# Side-chain recognition between a minibinder and a PPM-type phosphatase domain

The target was a PPM-type phosphatase domain-containing protein from unclassified Acidobacteriota.

Target sequence: MLTAHGVTHPGRVRKTNEDRYDADSALGVFVVADGMGGHNAGEVAAALAVETIMAFMRRTHEGDDVTWPYGIDRNLTFHANRLITAVRLANRRVFRTAESRDDLSGMGTTVVAGLVDGAECVYVSVGDSRIYSIIDGTITQLTTDDSWVATLQSAGALAPGERHPMRHVLTNVIGAREQVEVEVGERTLRDGERLLFCTDGLHGEISDEQAAALLSSHPDAEAAAEALVAAVLEQRARDNVTALVVRYRA

Starting minibinder sequence: SLLERAEGQKKFYEKFAKHSERDIEEYEKMKDDEEKKDLLKKAKENLADAEAGVEAFEAIIEILKKQ

Computed backbone of the complex, before any changes:
Amino acid sequence: MLTAHGVTHPGRVRKTNEDRYDADSALGVFVVADGMGGHNAGEVAAALAVETIMAFMRRTHEGDDVTWPYGIDRNLTFHANRLITAVRLANRRVFRTAESRDDLSGMGTTVVAGLVDGAECVYVSVGDSRIYSIIDGTITQLTTDDSWVATLQSAGALAPGERHPMRHVLTNVIGAREQVEVEVGERTLRDGERLLFCTDGLHGEISDEQAAALLSSHPDAEAAAEALVAAVLEQRARDNVTALVVRYRA
Amino acid sequence: SLLERAEGQKKFYEKFAKHSERDIEEYEKMKDDEEKKDLLKKAKENLADAEAGVEAFEAIIEILKKQ
Repeated sequence: MLTAHGVTHPGRVRKTNEDRYDADSALGVFVVADGMGGHNAGEVAAALAVETIMAFMRRTHEGDDVTWPYGIDRNLTFHANRLITAVRLANRRVFRTAESRDDLSGMGTTVVAGLVDGAECVYVSVGDSRIYSIIDGTITQLTTDDSWVATLQSAGALAPGERHPMRHVLTNVIGAREQVEVEVGERTLRDGERLLFCTDGLHGEISDEQAAALLSSHPDAEAAAEALVAAVLEQRARDNVTALVVRYRA
Repeated sequence: SLLERAEGQKKFYEKFAKHSERDIEEYEKMKDDEEKKDLLKKAKENLADAEAGVEAFEAIIEILKKQ
């Protein structure tokens, strides 16, 4: 059984909110996006991504007549292929919309998404939004923050352990290119486990320890999401902030 | 390839920078009020972020070309 609640707020500095989320506990699908771009473009990118992912996941929920526009990876489960395909469709839609409209040129968005079926969870990430797991008071980041330093080292373009000053920029973005690299992970959920989907407006303002403490003192998904965002709003809250809390009960 | 990936990301940030520059030009024409100030502040932050992205991926591309 899943319960979920999302809270989103423009923060104390920004007038517009370019974050977007959606949640469907009956389908077990959860999405958070952090939009970027010029005037109003980030909001469009985030909305297009969330809408495209949710539509594909709803359409393919019953399962056996899925059209696979990018093929199947035989090393991944059926649900992992569904979620990756949804993200690739969202990337194509954001990319092509940005190319077709001058007022949306340079728009993009991050995405984190999850699919829960029974105890099985598949999750995906593009960008620097995050998914955390919280169980027994312990918080663990499930998504990996991308690093071009590590990528260059893996490819032999930098020596192992070589330091290179990289600016802290968004290293992977929905809509920037026709193709997108999607991080995927799988997890078997435990009774009482919670997932936190969030944008950098949350994880850039409060520590993992503070988030864990707030989640421990607020077991209900609604109260937890509200407490997390309220804690950010007591800080500078310089960016849009979004928290989507999902609670799994066996 | 990694080089194609890095070049695509640079191009994205170049488009973002160009959009942000246009925003600044348009907002500078507005009446001097709190709305103008807020929009200009956001557009200038966007431009700075976009330029940082271009610089980061220029450096990555240079590393990749030296292999």

Every structure and binding outcome described here came from computation rather than experiment.

## Polar and peripheral contacts

Once p.Lys15Leu was introduced, the predicted interaction weakened greatly, and the starting design remained the parent sequence. On the binder's first helix, Lys15 had grazed target Glu99, Ser105 and Gly106. Leucine no longer reached the glutamate, and binder Tyr27 lost its packing against target His39. A positive charge near Glu99 probably helped, although such faint contacts hardly explained so large an effect.

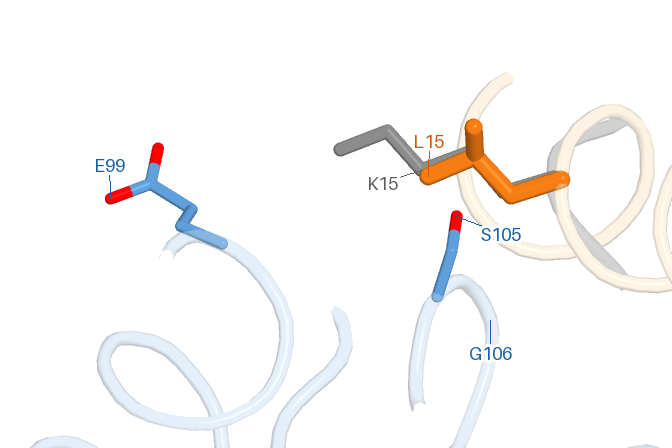
The p.Lys15Leu site, with the old side chain in gray, the new one in orange and target Glu99, Ser105 and Gly106 in blue. Throughout, dashed lines are the polar contacts of just the one model drawn; the text follows the consensus of the predictions, so the two can differ.

With p.Asp23Gln/p.Leu39Asn/p.Ile63Gln, predicted binding fell sharply. In the first helix, Gln23 lacked aspartate's hydrogen bond to the backbone of target His39. In the second, Asn39 exchanged one glancing contact for another, while Gln63 gave up isoleucine's packing against target Leu152, Ala157, Leu158 and His164. Binder Tyr27 also released His39, and binder His19 lost its hydrogen bond to target Ser105. The damage could not be assigned to any one mutation.

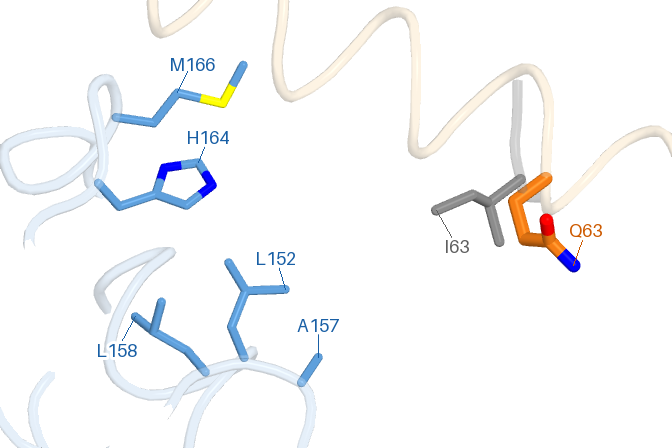
The p.Ile63Gln site with target Leu152, Ala157, Leu158, His164 and Met166.

For p.Glu35Asn, the computed verdict was destabilizing for binding. Glu35, on the binder's second helix, had brushed target Lys15, whereas asparagine made no lasting contact. Opposite charges attract even without close packing, so the loss may have been electrostatic.

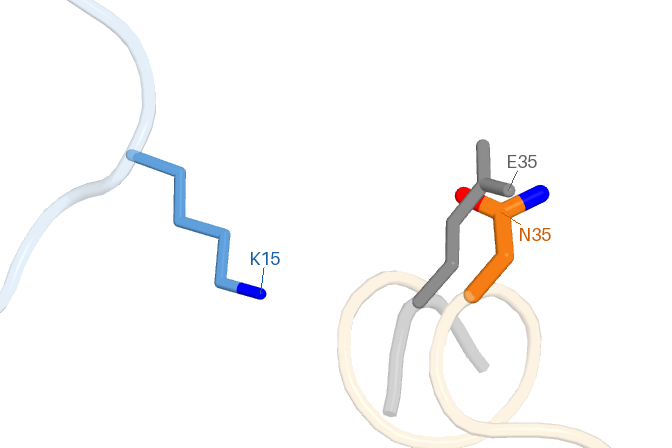
The p.Glu35Asn site with target Lys15.

## Aromatic contacts along both helices

Once p.Phe12Thr/p.Phe16Gln/p.Gln67His was introduced, the modelled interaction became far weaker, and the binder could not be placed reliably. In the parent sequence, Phe12 lay against target Met36, Gly106, Met107, Gly108, Val173 and Ala176, with binder Phe16 a turn away on target Met36 and Gly37. The binder's terminal Gln67 had hydrogen-bonded to the backbone of target Ala155 and Gly156. Removing the rings from a largely nonpolar surface was a plausible cause, but no mutation was isolated.

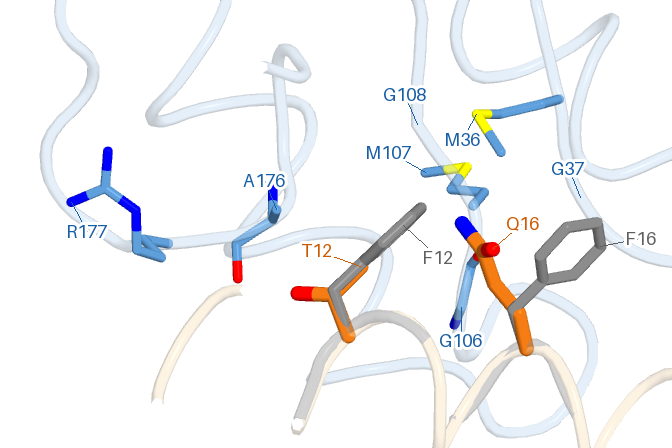
The p.Phe12Thr/p.Phe16Gln sites, laid onto the parent's pose, with target Met36, Gly37, Gly106, Met107 and Ala176.

With p.Lys18Asn/p.Tyr27Phe/p.Asp38His, predicted binding improved, and this mutant became the parent sequence. Binder position 18 had no persistent contact before or after. Phe27 still rested on target His39 without tyrosine's hydrogen bond, and His38, on the second helix, still lay against target Lys15 without aspartate's salt bridge. Binder Phe16 gained packing against target Gly106, as did binder Asp23 against His39. The lost polar bonds thus appeared dispensable in this combination, though the source of the gain was unresolved.

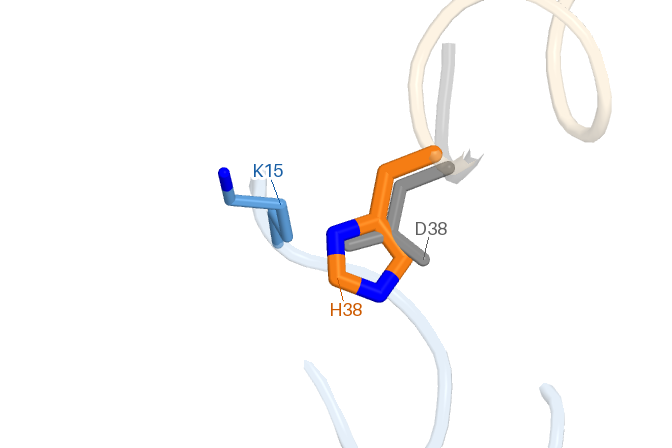
The p.Asp38His site with target Lys15.

The change p.Asp23Asn/p.Glu55Asp/p.Phe57Tyr was computed to be strongly destabilizing for binding. Asn23 kept its contacts with target His39 but carried no charge, and Asp55 only skimmed target Met166. On the second helix, Phe57 had packed against target Trp148 and Thr171; tyrosine met Trp148 and Val169 and hydrogen-bonded to Trp148 and the target's Leu170 backbone. Binder Tyr13 lost its own bond to that backbone, and binder Phe16 left target Met36, although binder His19 gained a bond to target Asp103. The new hydroxyl may have displaced Tyr13, but the missing charge at position 23 was another possible cause.

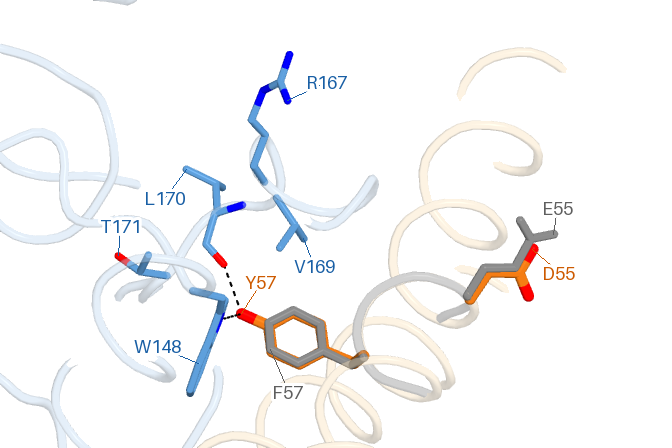
The p.Glu55Asp/p.Phe57Tyr sites with target Trp148, Val169, Leu170 and Thr171.

## Around target Trp148 and the Asp102 loop

Once p.Arg5Lys was introduced, the predicted interaction weakened. Near the start of the first helix, either side chain packed against target Trp148, Arg177 and Glu181 and formed a salt bridge with Glu181. Lysine even avoided the close approach of like charges at Arg177, while binder Ile63 lost contact with target His164. These contacts left the result largely unexplained, though arginine's broad guanidinium group may have fitted better.

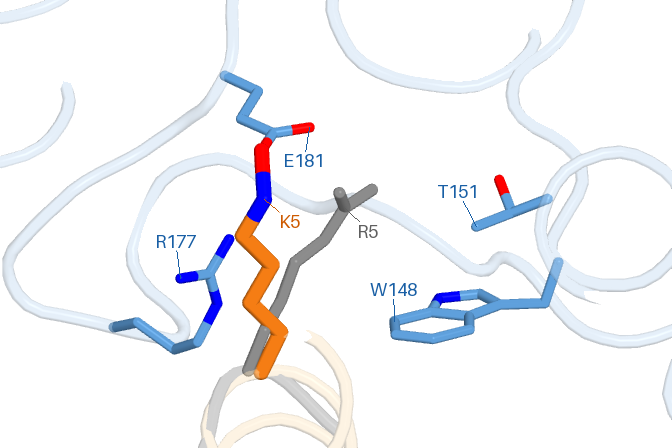
The p.Arg5Lys site with target Trp148, Thr151, Arg177 and Glu181.

With p.His19Gln, predicted binding improved, and the mutation was carried forward. Histidine, on the first helix, had pressed against target Gly38 and Asp103 and hydrogen-bonded to the Ser105 backbone. Glutamine touched these residues and target Asp102 only lightly, and binder Arg22 lost its bond to the Asp102 backbone. The gain therefore came despite sparser contact, perhaps because these loops accommodated a flexible amide more easily than a rigid ring.

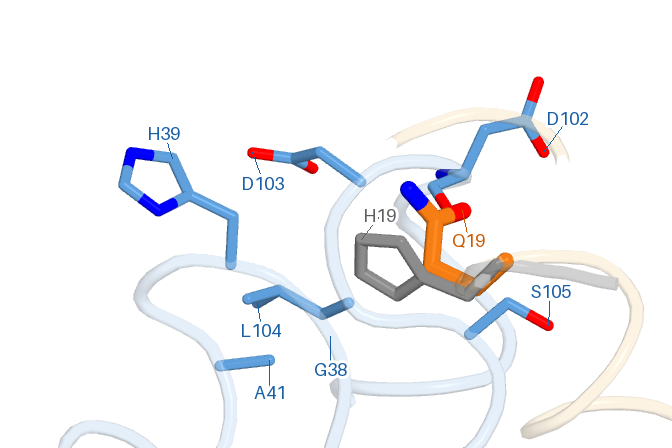
The p.His19Gln site with target Gly38, Asp102, Asp103 and Ser105.

For p.Ile60Gln, the computed verdict was stabilizing for binding, and the mutant became the parent sequence. On the second helix, isoleucine had contacted target Trp148, Leu152 and Met166, of which glutamine retained only Trp148. Binder Tyr13, Asp49 and Ala56 gained packing against target Val169, His168 and Trp148, respectively. Meanwhile, binder Leu2 and Arg5 withdrew from Trp148, and Leu2 from target Thr151. Removing a β-branched, nonpolar side chain may have let the helices settle more favorably.

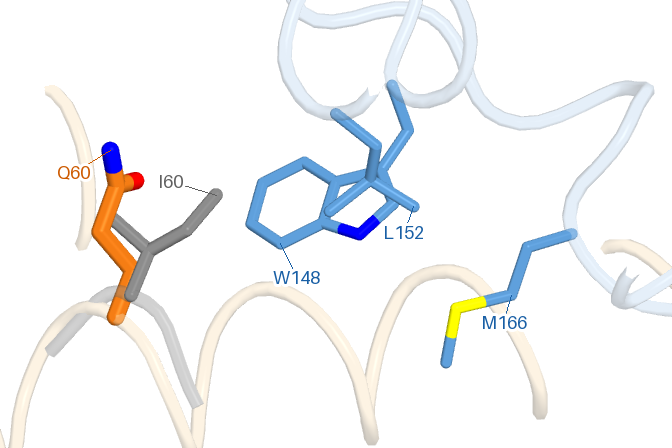
The p.Ile60Gln site with target Trp148, Leu152 and Met166.

Once p.Arg5Lys/p.Gln19His/p.Gln60Val was introduced, the modelled interaction weakened severely. Lys5 kept the salt bridge to target Glu181 and reached target Trp148, and His19 recovered its former loop contacts. Val60, β-branched like isoleucine, contacted target Trp148, Leu152 and Met166, while binder Asp49 and Ala56 lost their recently acquired packing. Each mutation repeated or resembled a less favorable earlier residue, so all could have contributed.

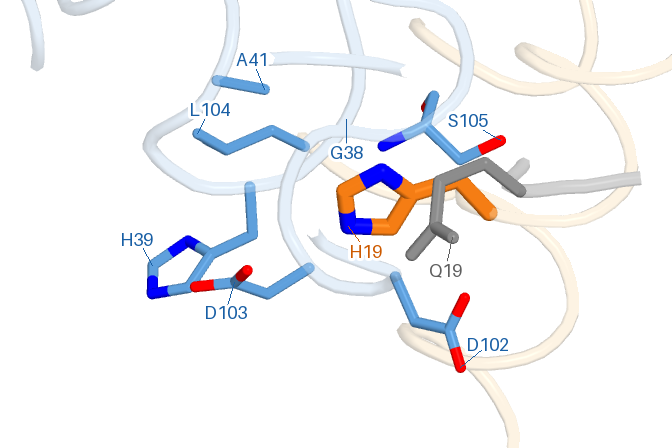
The p.Gln19His site with target Gly38, Asp102, Asp103 and Ser105.

With p.Lys15Leu/p.His38Gln/p.Phe57Val, predicted binding dropped steeply, and no dependable arrangement of the complex emerged. In the parent sequence, binder Lys15 by now formed a salt bridge with target Glu99, binder His38 lay against the target's own Lys15, and binder Phe57 met target Trp148 and Thr171. Leucine at position 15 had already been costly alone, so any added cost of removing the rings remained unknown.

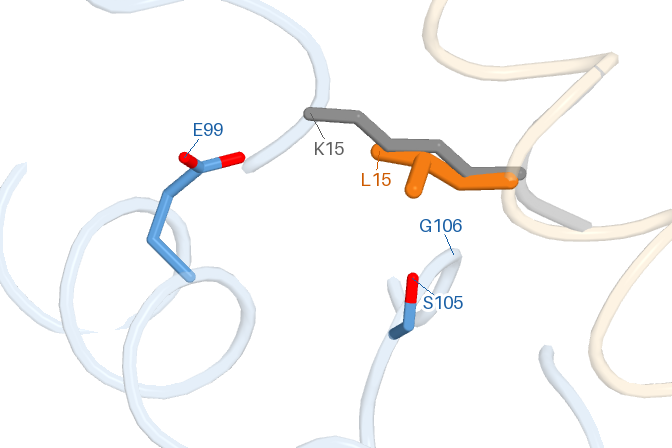
The p.Lys15Leu site, laid onto the parent's pose, with target Glu99, Ser105 and Gly106.

## The first helix against the target's loops

The change p.Phe12Trp was computed to be about neutral for binding and was not retained. Tryptophan covered much the same target surface, apart from Gly108, and added hydrogen bonds to the backbone of target Gly106 and Met107. However, binder Gln9 lost its bond to target Thr171, and binder Phe16 and Asp49 lost packing against target Met36 and His168, respectively. The larger ring's local gains were apparently offset elsewhere.

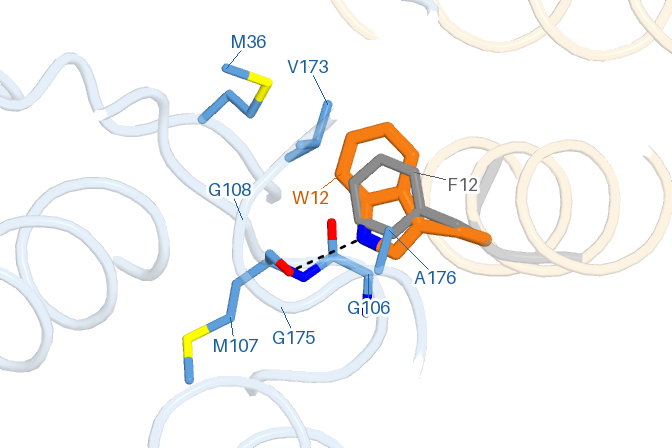
The p.Phe12Trp site with target Met36, Gly106, Met107, Gly108, Val173 and Ala176.

Once p.Arg22Ala was introduced, the predicted interaction persisted essentially unaltered, and the parent sequence was kept. Binder Arg22 had formed a salt bridge with target Asp102 in the starting design, but by this stage it merely brushed Asp102 and Ser105. Alanine gave up even these contacts, suggesting that they contributed little.

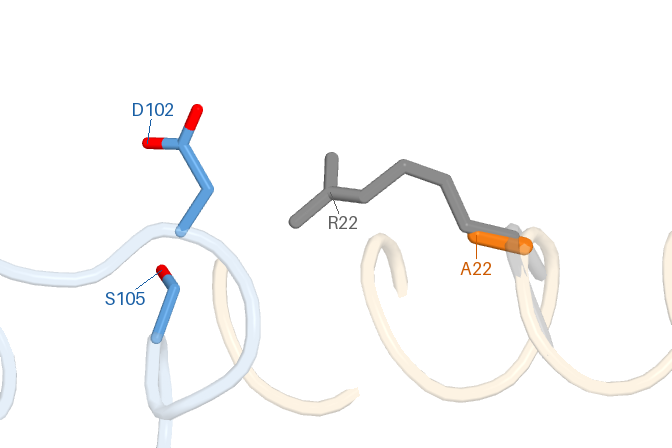
The p.Arg22Ala site with target Asp102 and Ser105.

With p.Phe16Trp, predicted binding held roughly steady, and phenylalanine stayed in the parent sequence. The indole preserved packing against target Met36 and Gly37, extended to target Gly106 and hydrogen-bonded to the Gly37 backbone. Glycine leaves the backbone accessible to a flat ring, and either aromatic side chain seemed sufficient to cover it.

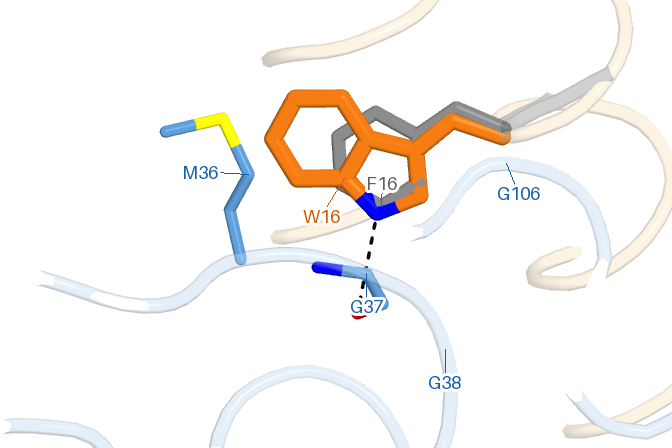
The p.Phe16Trp site with target Met36, Gly37, Gly38 and Gly106.

For p.Phe12Leu/p.Lys15Ala/p.Glu55Trp, the computed verdict was strongly destabilizing for binding, and the binder's position on the target became uncertain. The mutant lacked both the ring that had covered target Met36, Met107 and Val173 and the charge that had paired with target Glu99. It also placed a bulky indole where binder Glu55 had rested on target Met166. The result agreed with the earlier losses of binder Lys15, but any of the mutations could have contributed.

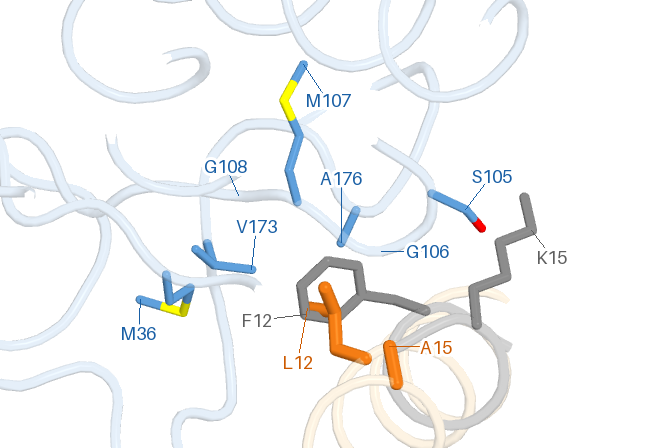
The p.Phe12Leu/p.Lys15Ala sites with target Met36, Ser105, Gly106, Met107, Val173 and Ala176.

Once p.Asp23Tyr was introduced, the predicted interaction weakened greatly. Tyrosine lay against target Gly38 and His39 but lacked aspartate's hydrogen bond to the His39 backbone, and binder Asn46 lost its bond to the backbone of target Gly37. New hydrogen bonds from binder Gln19 to the backbone of target Asp102 and Asp103, and a salt bridge from binder Arg22 to Asp102, did not compensate. A short carboxylate seemed to suit the His39 loop. That reading also fitted the earlier glutamine and asparagine mutants, although both carried other mutations.

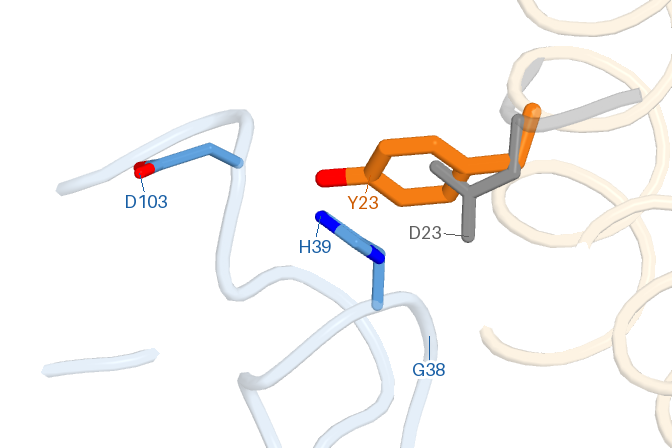
The p.Asp23Tyr site with target Gly38, His39 and Asp103.

With p.Gln9Met, predicted binding remained about the same, and the mutation was not carried forward. Glutamine, on the first helix, had hydrogen-bonded to the backbone of target Thr171. Methionine instead lay along target Thr171, Val173, Ala176 and Arg177, and this broader packing apparently balanced the lost bond.

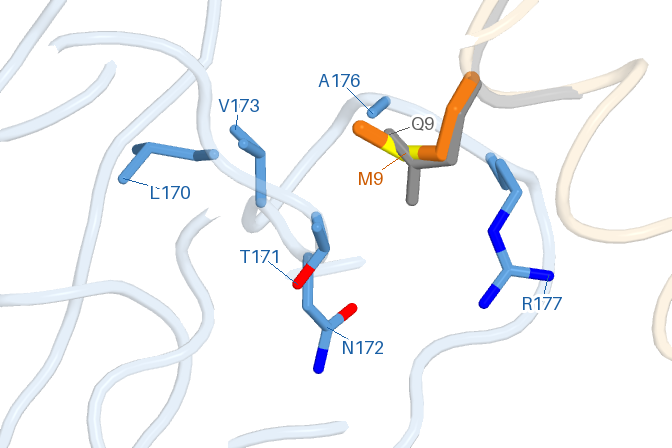
The p.Gln9Met site with target Thr171, Val173, Ala176 and Arg177.

## The interface as a whole

The best design carried p.Lys18Asn/p.His19Gln/p.Tyr27Phe/p.Asp38His/p.Ile60Gln. It was predicted to bind far better than the starting design, and its interface was modelled with confidence.

Final minibinder sequence: SLLERAEGQKKFYEKFANQSERDIEEFEKMKDDEEKKHLLKKAKENLADAEAGVEAFEAQIEILKKQ

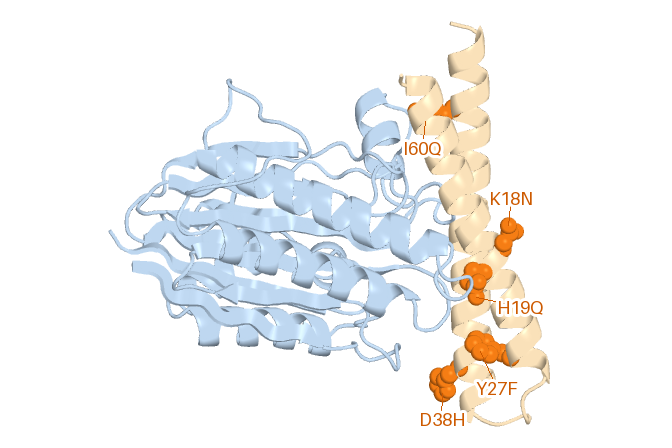
The final complex, with the target in pale blue, the binder in pale orange and the side chains that differ from the start as orange spheres.

The predictions favored a binder with an aromatic core of contacts. Phenylalanine or tryptophan at positions 12 and 16 covered the surface around target Met36 and Gly106, binder Tyr13 reached the backbone of target Leu170, and binder Phe57 met target Trp148. Around this core, they favored binder Arg5 beside target Glu181, binder Lys15 beside target Glu99, binder Asp23 at the backbone of target His39, and binder Glu35 near target Lys15. Glutamine was preferred at binder positions 19 and 60 despite its lighter contacts, while binder Asn18, Phe27 and His38 were supported only as a set.

The clearest substitutions to avoid were leucine at binder position 15 and tyrosine at 23, followed by lysine at 5 and asparagine at 35. Nonaromatic residues at 12 and 16, and tyrosine or valine at 57, also appeared unfavorable, though they were tried only alongside other mutations.